The target is the transcription antitermination protein NusB from Hyphomicrobiales.

Target sequence: MSAAVRKSEPSGPSARGMARLSAVQAVFQLLQSDDKASDVVEQFLKFRIAEGGDAGMPAEADRPFFRSLVSGVEADQAALMALVEGALASDWKIARLDRLMRAVLVTGVHEMKARRDVPAAVILSEYARVAGQFYQGNEPGFVTSVLDRIGRQLRPDEFAARDAQTPKDG

Starting minibinder sequence: MTREEKLERARRALERYLEVRRNYDSRDFNAVGRAYAEMFTAFVALGGKRFSRSSKEFAALLARAIREAEQ

This is the structural model for those sequences.
């Protein structure tokens, strides 16, 4: 009886969740322009959303995590794009995806690759949620599918354990 | 680019986004992302730096920026 009372899910996005949304937007800006990652990062960190709404990030966002995501994507961009392209259907090229979708996917793949301390399940759900902030259709499902395929490649033991933990028909 | 040219670009970008939203076509996967990119470019050209949490929220911010610049 008492055990059924507690589900400790946050009512809003976590500090890292806010950082992920901001990181995707920063990565989008890098893909859209010739701006340097360091300049884009400092712009997001310098300006805060104040009462009444301004540029930057929510004050509660995890700023070191934001910086690590954006800088990591820039440093590894070619490898991340190659991983994404390899996970697409054989008749798809990454260049056929719009820059916003590319930003979502490469940021998610980077976190999957670089942040072993973050469970894959969290990464999958978080980047689907981030995609849902921009897209109206089944794009969050597409994001989950691509990241799941790449995640199985990068973290085979974790995904095997995850599959055993969530049996569907056996 | 003049102030009026920036405003006209921003008006067109916002109109395009709203049109894409009203006539959403799942077969044109890229239409939303292209419209978002046009809004972002126009917003930056007007001097905007506002962080957006959704594309709808960003469209509202762009609309406000246009009205403020017209004054």
């Amino acid at each position: 009886m008492s055990a059924a009372v507690r589900k400790s899910e946050p009512s809003g996005p976590s500090a890292r969740g806010m950082a992920r949304l901001s990181a995707v937007q920063a990565v989008f800006q890098l893909l859209q322009s010739d701006d340097k990652a360091s300049d884009v990062v400092e712009q997001f960190l310098k300006f805060r959303i104040a009462e009444g709404g301004d540029a930057g990030m929510p004050a509660e966002a995890d700023r070191p995590f934001f910086r690590s995501l954006v800088s990591g994507v820039e440093a590894d961009q070619a490898a991340l794009m190659a991983l994404v392209e390899g996970a697409l259907a054989s008749d798809w090229k990454i260049a056929r995806l719009d820059r916003l979708m590319r930003a979502v996917l490469v940021t998610g793949v980077h976190e999957m690759k670089a942040r072993r301390d973050v469970p894959a399940a969290v990464i999958l759900s978080e980047y689907a949620r981030v995609a849902g902030q921009f897209y109206q259709g089944n794009e969050p499902g597409f994001v989950t599918s691509v990241l799941d395929r790449i995640g199985r490649q990068l973290r085979p033991d974790e995904f095997a354990a995850r599959d055993a933990q969530t049996p569907k028909d056996g | 680019m003049t102030r009026e040219e920036k405003l006209e670009r921003a008006r067109r970008a916002l109109e395009r986004y709203l049109e894409v939203r009203r006539n959403y076509d799942s077969r044109d996967f890229n239409a939303v992302g292209r419209a978002y990119a046009e809004m972002f470019t126009a917003f930056v050209a007007l001097g905007g730096k506002r962080f957006s949490r959704s594309s709808k929220e960003f469209a509202a911010l762009l609309a406000r920026a246009i009205r403020e610049a017209e004054q």

Every structure and binding outcome here was estimated by computation, and none has been measured.

## Candidate 1: position 33

The first candidate changed the binder's Gly33 to Arg. Relative to the parent, which was the starting design, this swap was predicted to strongly disfavor complex formation. Gly33, in the second helix, had only grazed the target's Asp98 and Tyr135, and with arginine there, the binder could not be placed reliably. Glycine has no side chain, so it probably let the helix approach closer than a long, charged residue could.

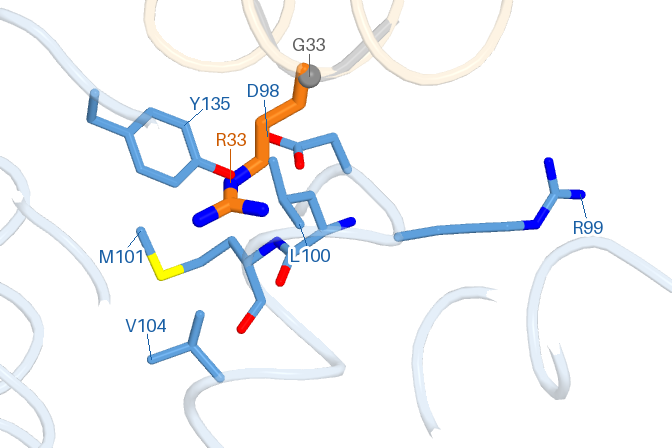
Gly33 to Arg is laid onto the parent's pose near the target's Asp98, Leu100 and Tyr135, with the old side chain gray, the new one orange and target residues blue. Here and below, any dashes link polar atoms that lie close in one sampled model; only those that persist from model to model count as bonds in the text.

## Candidate 2: positions 24 and 36

For the variant with Tyr24 to His and Tyr36 to Met, the modelled interface bound far worse than the parent's. In a binder loop, Tyr24 had rested on the target's Gly137 and hydrogen-bonded to Glu139. In the second helix, Tyr36 had nestled against the target's Phe28, Leu100 and Phe134. No trustworthy arrangement emerged for the variant. Histidine has a shorter reach and methionine lacks a ring, so either swap could have been responsible.

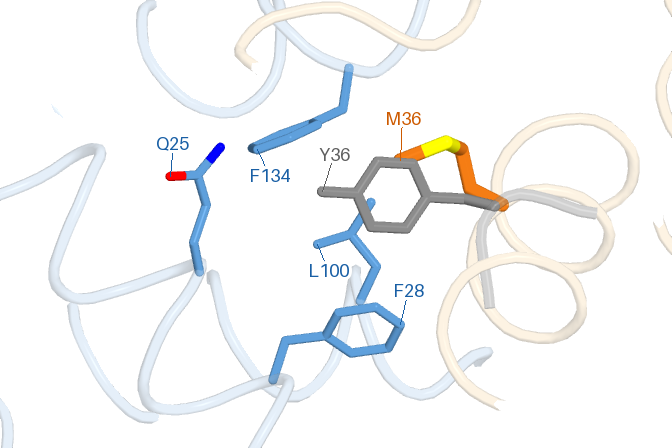
Tyr36 to Met is shown with the target's Gln25, Phe28, Leu100 and Phe134.

## Candidate 3: positions 51 and 52

Next came Phe51 to Pro with Ser52 to Leu, both in the loop after the second helix, and the result was predicted to be a much looser binder than the parent. Phe51 had made only glancing contacts, whereas proline settled against the target's Gln25, Phe44, Gly56 and Met57. Leu52 kept serine's backbone hydrogen bond to Gln25. These contacts did not explain the loss, though proline may have constrained the loop awkwardly.

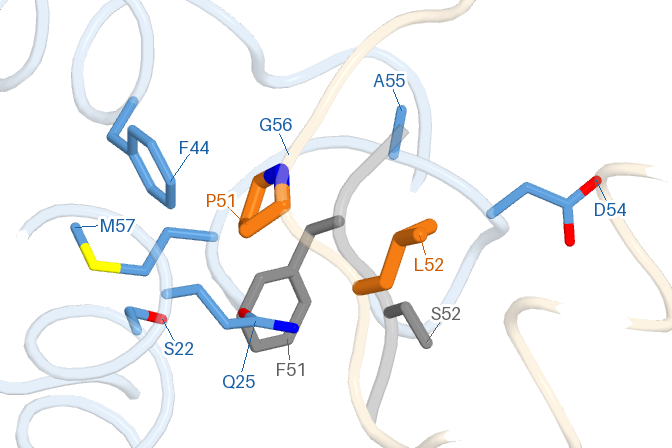
Phe51 to Pro and Ser52 to Leu are shown near the target's Gln25, Phe44, Gly56 and Met57.

## Candidate 4: position 29

Compared with the parent, the binder carrying Phe29 to Tyr showed a large loss of predicted affinity. From its loop, Phe29 had lain against the target's Leu97, Met101, Glu139 and Phe142, and the tyrosine variant had no dependable placement. Tyrosine adds only a hydroxyl, but that group needs both room and a hydrogen-bonding partner. This largely greasy site may not have offered them.

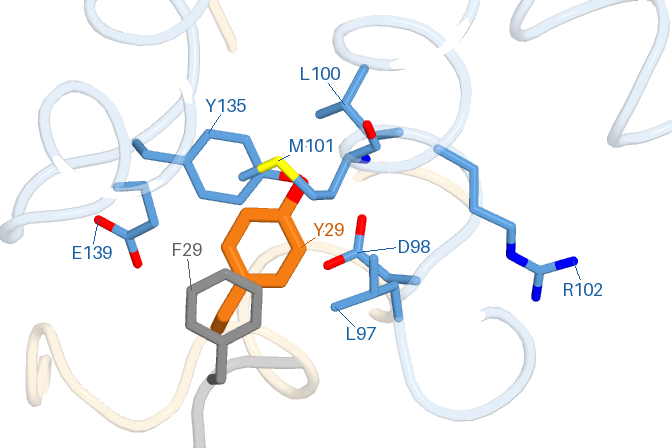
Phe29 to Tyr is laid onto the parent's pose near the target's Leu97, Met101 and Glu139.

## Candidate 5: position 40

The binder bearing Phe40 to Val was expected to engage the target less tightly than the parent did. Phe40, on the second helix, had spanned the target's Phe28, Gln29 and Gln32, while valine reached only Phe28. Valine is still hydrophobic, so the likely problem was that it covered too little of this surface.

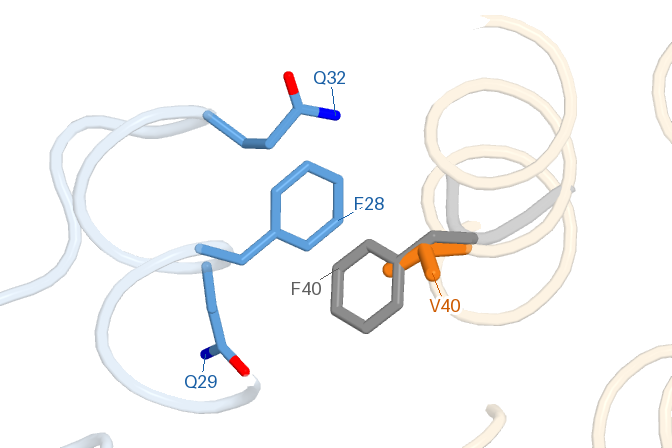
Phe40 to Val is shown with the target's Phe28, Gln29 and Gln32.

## Candidate 6: position 54

Given Ser54 to Gln, predicted binding dropped far below the parent's. Ser54 had sat against the target's Gln133, at the end of the loop leading into the binder's third helix. With glutamine, the binder's position became uncertain. Next door, the binder's Ser55 had made a backbone-to-backbone hydrogen bond with Gln133, and a longer side chain may have disturbed that close approach.

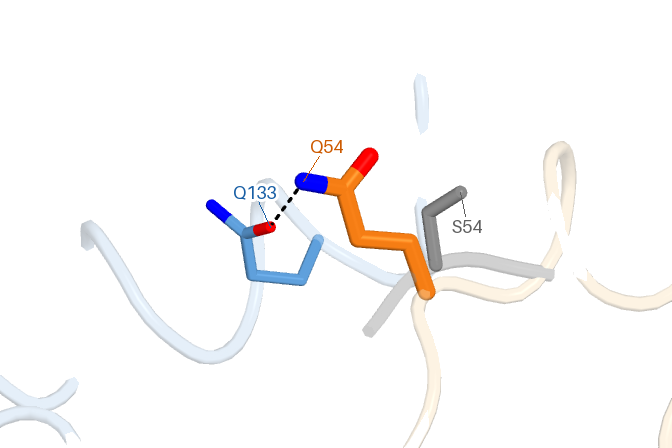
Ser54 to Gln is shown beside the target's Gln133.

## Candidate 7: position 40

Relative to the parent, Phe40 to Trp seemed to favor complex formation in the predictions. Tryptophan lay against the same target residues as phenylalanine had, Phe28, Gln29 and Gln32, although the binder's Thr41 lost its hydrogen bond to Gln32. The broader ring plausibly covered the patch more fully, which would fit the earlier result with valine. This candidate became the parent.

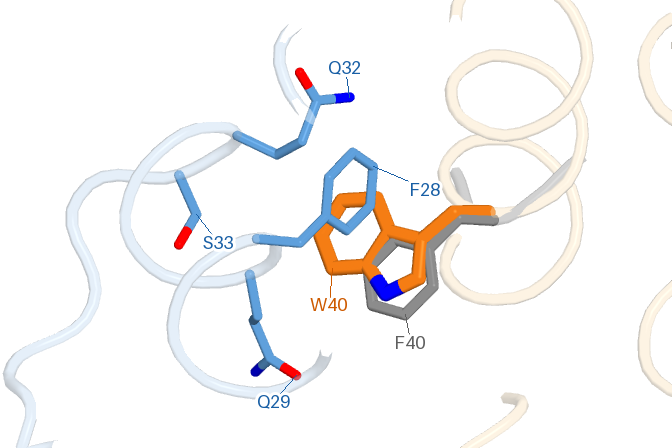
Phe40 to Trp is shown with the target's Phe28, Gln29 and Gln32.

## Candidate 8: position 50

For the Arg50 to Val variant, the interface was computed to bind better than the parent's. This loop arginine had formed a salt bridge with the target's Asp54 in the starting design, but in the parent it merely brushed Arg48 and Ala55. Valine tucked against the target's Gln43, Phe44 and Phe47, where a compact, nonpolar group probably suited the aromatic rings.

Elsewhere, the binder's Tyr36 gained a hydrogen bond to Gln25, its Phe51 left Phe44, and its Arg53 shifted from the target's Leu21 to Ile49. Val50 was carried forward alongside Trp40.

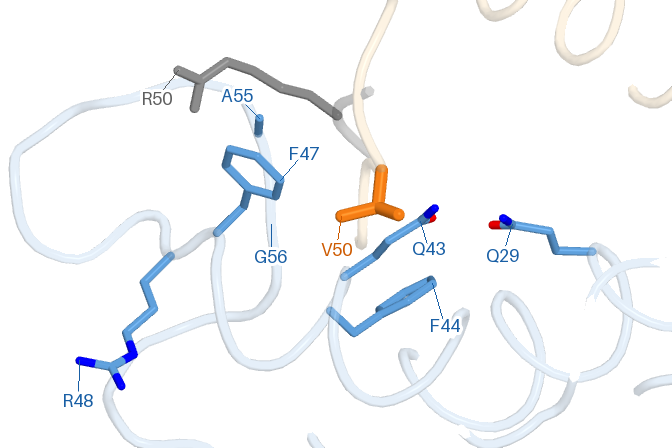
Arg50 to Val is shown near the target's Gln43, Phe44 and Phe47.

## Candidate 9: position 53

With Arg53 to Ile, the resulting binder was predicted to be looser than the parent. In the same loop, Arg53 had leaned on the target's Ile49 and hydrogen-bonded to the backbone of Gly53. Isoleucine gave up both and touched Ala55, while keeping the backbone bond to Gln25. The binder's Phe51 also met Ala55, and its Val50 lost Gln43. Arginine's long reach and hydrogen-bond donors probably helped hold this target loop.

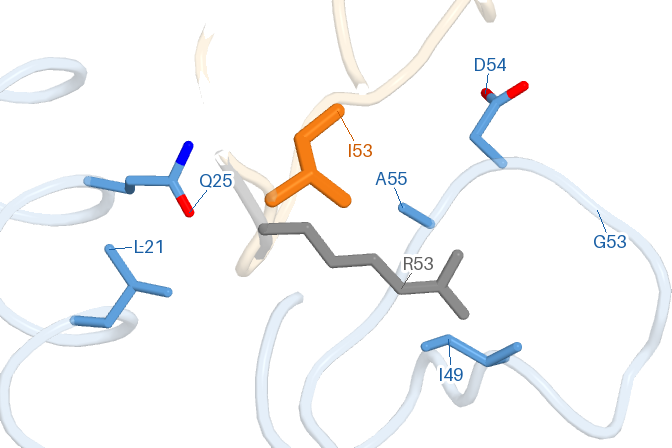
Arg53 to Ile is shown near the target's Gln25, Ile49, Gly53 and Ala55.

## Candidate 10: positions 29 and 36

In comparison to the parent, the binder carrying Phe29 to Tyr and Tyr36 to Glu showed a steep loss of computed affinity. Phe29 had been touching the target's Trp92 and Glu139, while Tyr36 had joined its Gln25 hydrogen bond to contacts with Phe28, Leu100 and Phe134. The variant could not be positioned with any certainty. Burying glutamate among those nonpolar residues would be costly, but Tyr29 alone had already caused a large predicted loss, so glutamate's share was unknown.

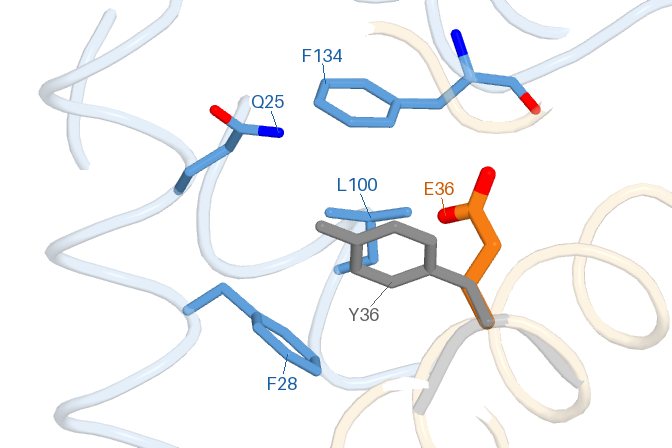
Tyr36 to Glu is laid onto the parent's pose among the target's Gln25, Phe28, Leu100 and Phe134.

## Candidate 11: positions 36 and 37

The binder bearing Tyr36 to Lys and Ala37 to Val was modelled as engaging the target far less tightly than the parent did. It sat differently on the target, and lysine kept no consistent contact where tyrosine had met Gln25, Phe28, Leu100 and Phe134. Ala37 had touched Phe28, but valine lay against Leu100 and Phe134 instead. The lost ring, the new charge or the extra bulk at position 37 could each have displaced the helix.

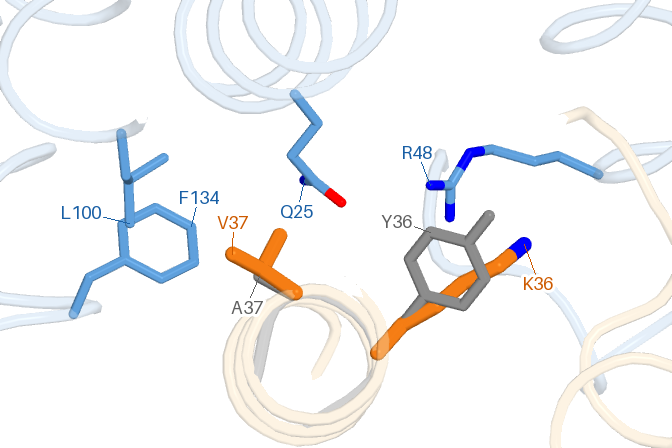
Tyr36 to Lys and Ala37 to Val are shown near the target's Leu100 and Phe134, with the old binder laid onto the new pose.

## Candidate 12: position 33

Predicted binding, given Gly33 to His, fell sharply from the parent's level. Glycine had skimmed the target's Asp98, Leu100 and Tyr135, and histidine left the binder without a credible placement. Histidine and arginine differ in shape and usual charge, but both are bulky, which pointed to a shortage of space.

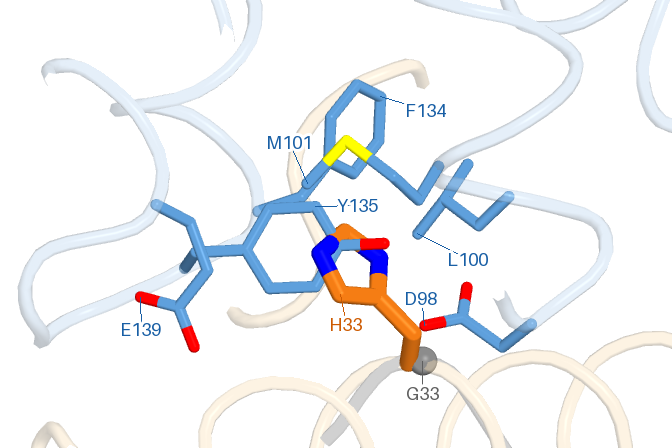
Gly33 to His is laid onto the parent's pose near the target's Asp98, Leu100 and Tyr135.

## Candidate 13: position 40

Relative to the parent, Trp40 to Thr was computed to weigh heavily against complex formation. Tryptophan had covered the target's Phe28, Gln29 and Gln32, whereas threonine hardly reached Phe28 and Gln32. Threonine is about as small as valine and more polar, so this again suggested that the patch preferred a broad aromatic face.

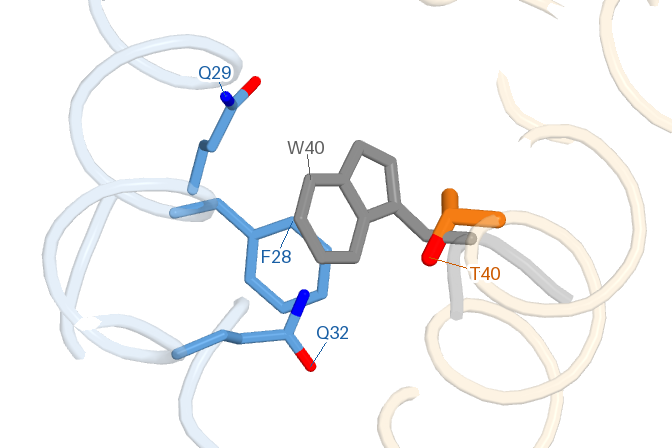
Trp40 to Thr is shown with the target's Phe28, Gln29 and Gln32.

## Candidate 14: positions 49 and 61

For the variant with Lys49 to Arg and Leu61 to Tyr, the predicted interface bound better than the parent's. Loop residue Lys49 had rested on the target's Phe47, while arginine instead made a backbone hydrogen bond to Gln29. In the third helix, Leu61 had touched the target's Asp54, and tyrosine lay against Ala55.

The binder's Phe29, Phe51 and Ser52 gained contacts with Met101, Ala55 and Phe44, respectively, while its Trp40 lost Gln32 and its Arg53 lost Ile49. The loop may have seated better overall, but neither swap could be credited alone. Both passed into the new parent.

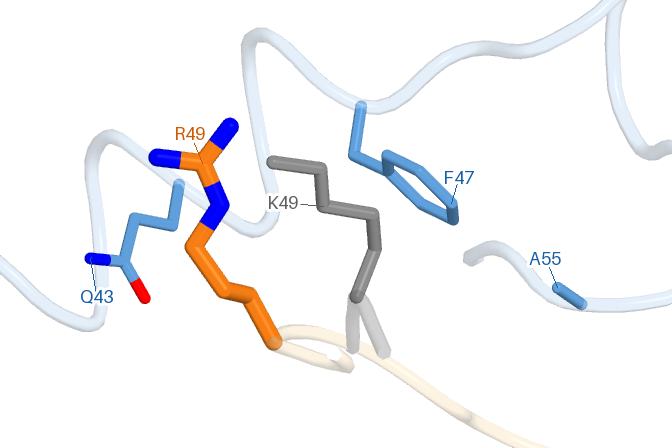
Lys49 to Arg is shown near the target's Gln43, Phe47 and Ala55.

## Candidate 15: positions 50 and 53

Combining Val50 to Ile with Arg53 to Met gave what was predicted to be a looser binder than the parent. Val50 had fitted against the target's Gln43, Phe44 and Phe47, but isoleucine only grazed Gln25 and Phe44. Arg53 had hydrogen-bonded to the backbone of the target's Gly53 and Gly56 and touched Pro58. Methionine instead touched Ala55 and bonded to Gln25 through its own backbone.

The binder's Trp40 and Phe51 picked up contacts, while Arg49 lost its bond to Gln29 and Ser52 left Phe44. Losing arginine's donors may again have mattered, though the two swaps could not be separated. The parent stayed.

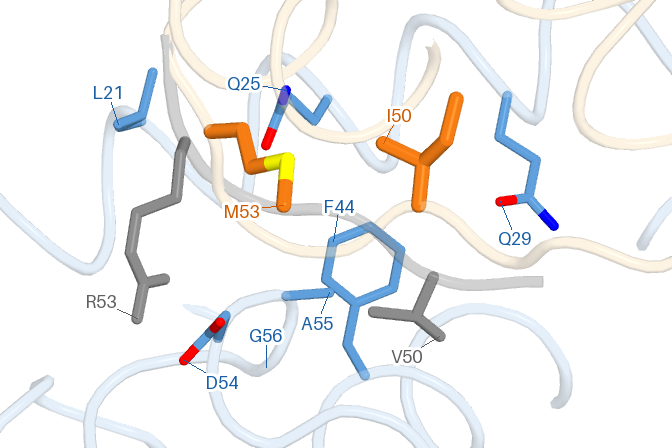
Val50 to Ile and Arg53 to Met are shown near the target's Gln25, Phe44, Ala55 and Gly56.

## What the predictions favored

The best design was candidate 14, which carried Phe40 to Trp, Lys49 to Arg, Arg50 to Val and Leu61 to Tyr. Its interface was modelled with confidence, and it was predicted to bind far better than the starting design.

Final sequence: MTREEKLERARRALERYLEVRRNYDSRDFNAVGRAYAEMWTAFVALGGRVFSRSSKEFAAYLARAIREAEQ

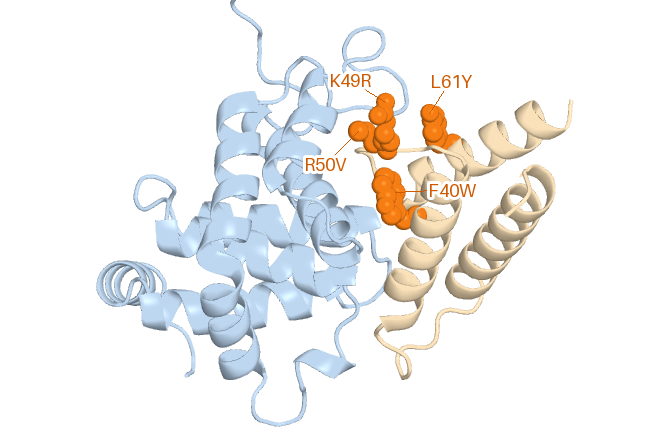
The whole final complex is shown with the target pale blue, the binder pale orange and the side chains that differ from the start as orange spheres.

The predictions favored aromatic anchors on the binder: Phe29 against the target's Trp92, Met101 and Phe142, and Trp40 across Phe28 and Gln29. Tyr36 lay between them, against Phe28, Leu100 and Phe134, though it was never changed alone. In the following loop, they favored compact, nonpolar Val50 against the target's Phe44 and Phe47, and Arg53 donating hydrogen bonds to the target's backbone. Arg49 and Tyr61 were supported only as a pair.

Staying small appeared to matter at the binder's Gly33 and Ser54. The changes to avoid, on these predictions, were added bulk at those two positions, a hydroxyl on the ring at 29, a small side chain at 40 and a nonpolar replacement at 53.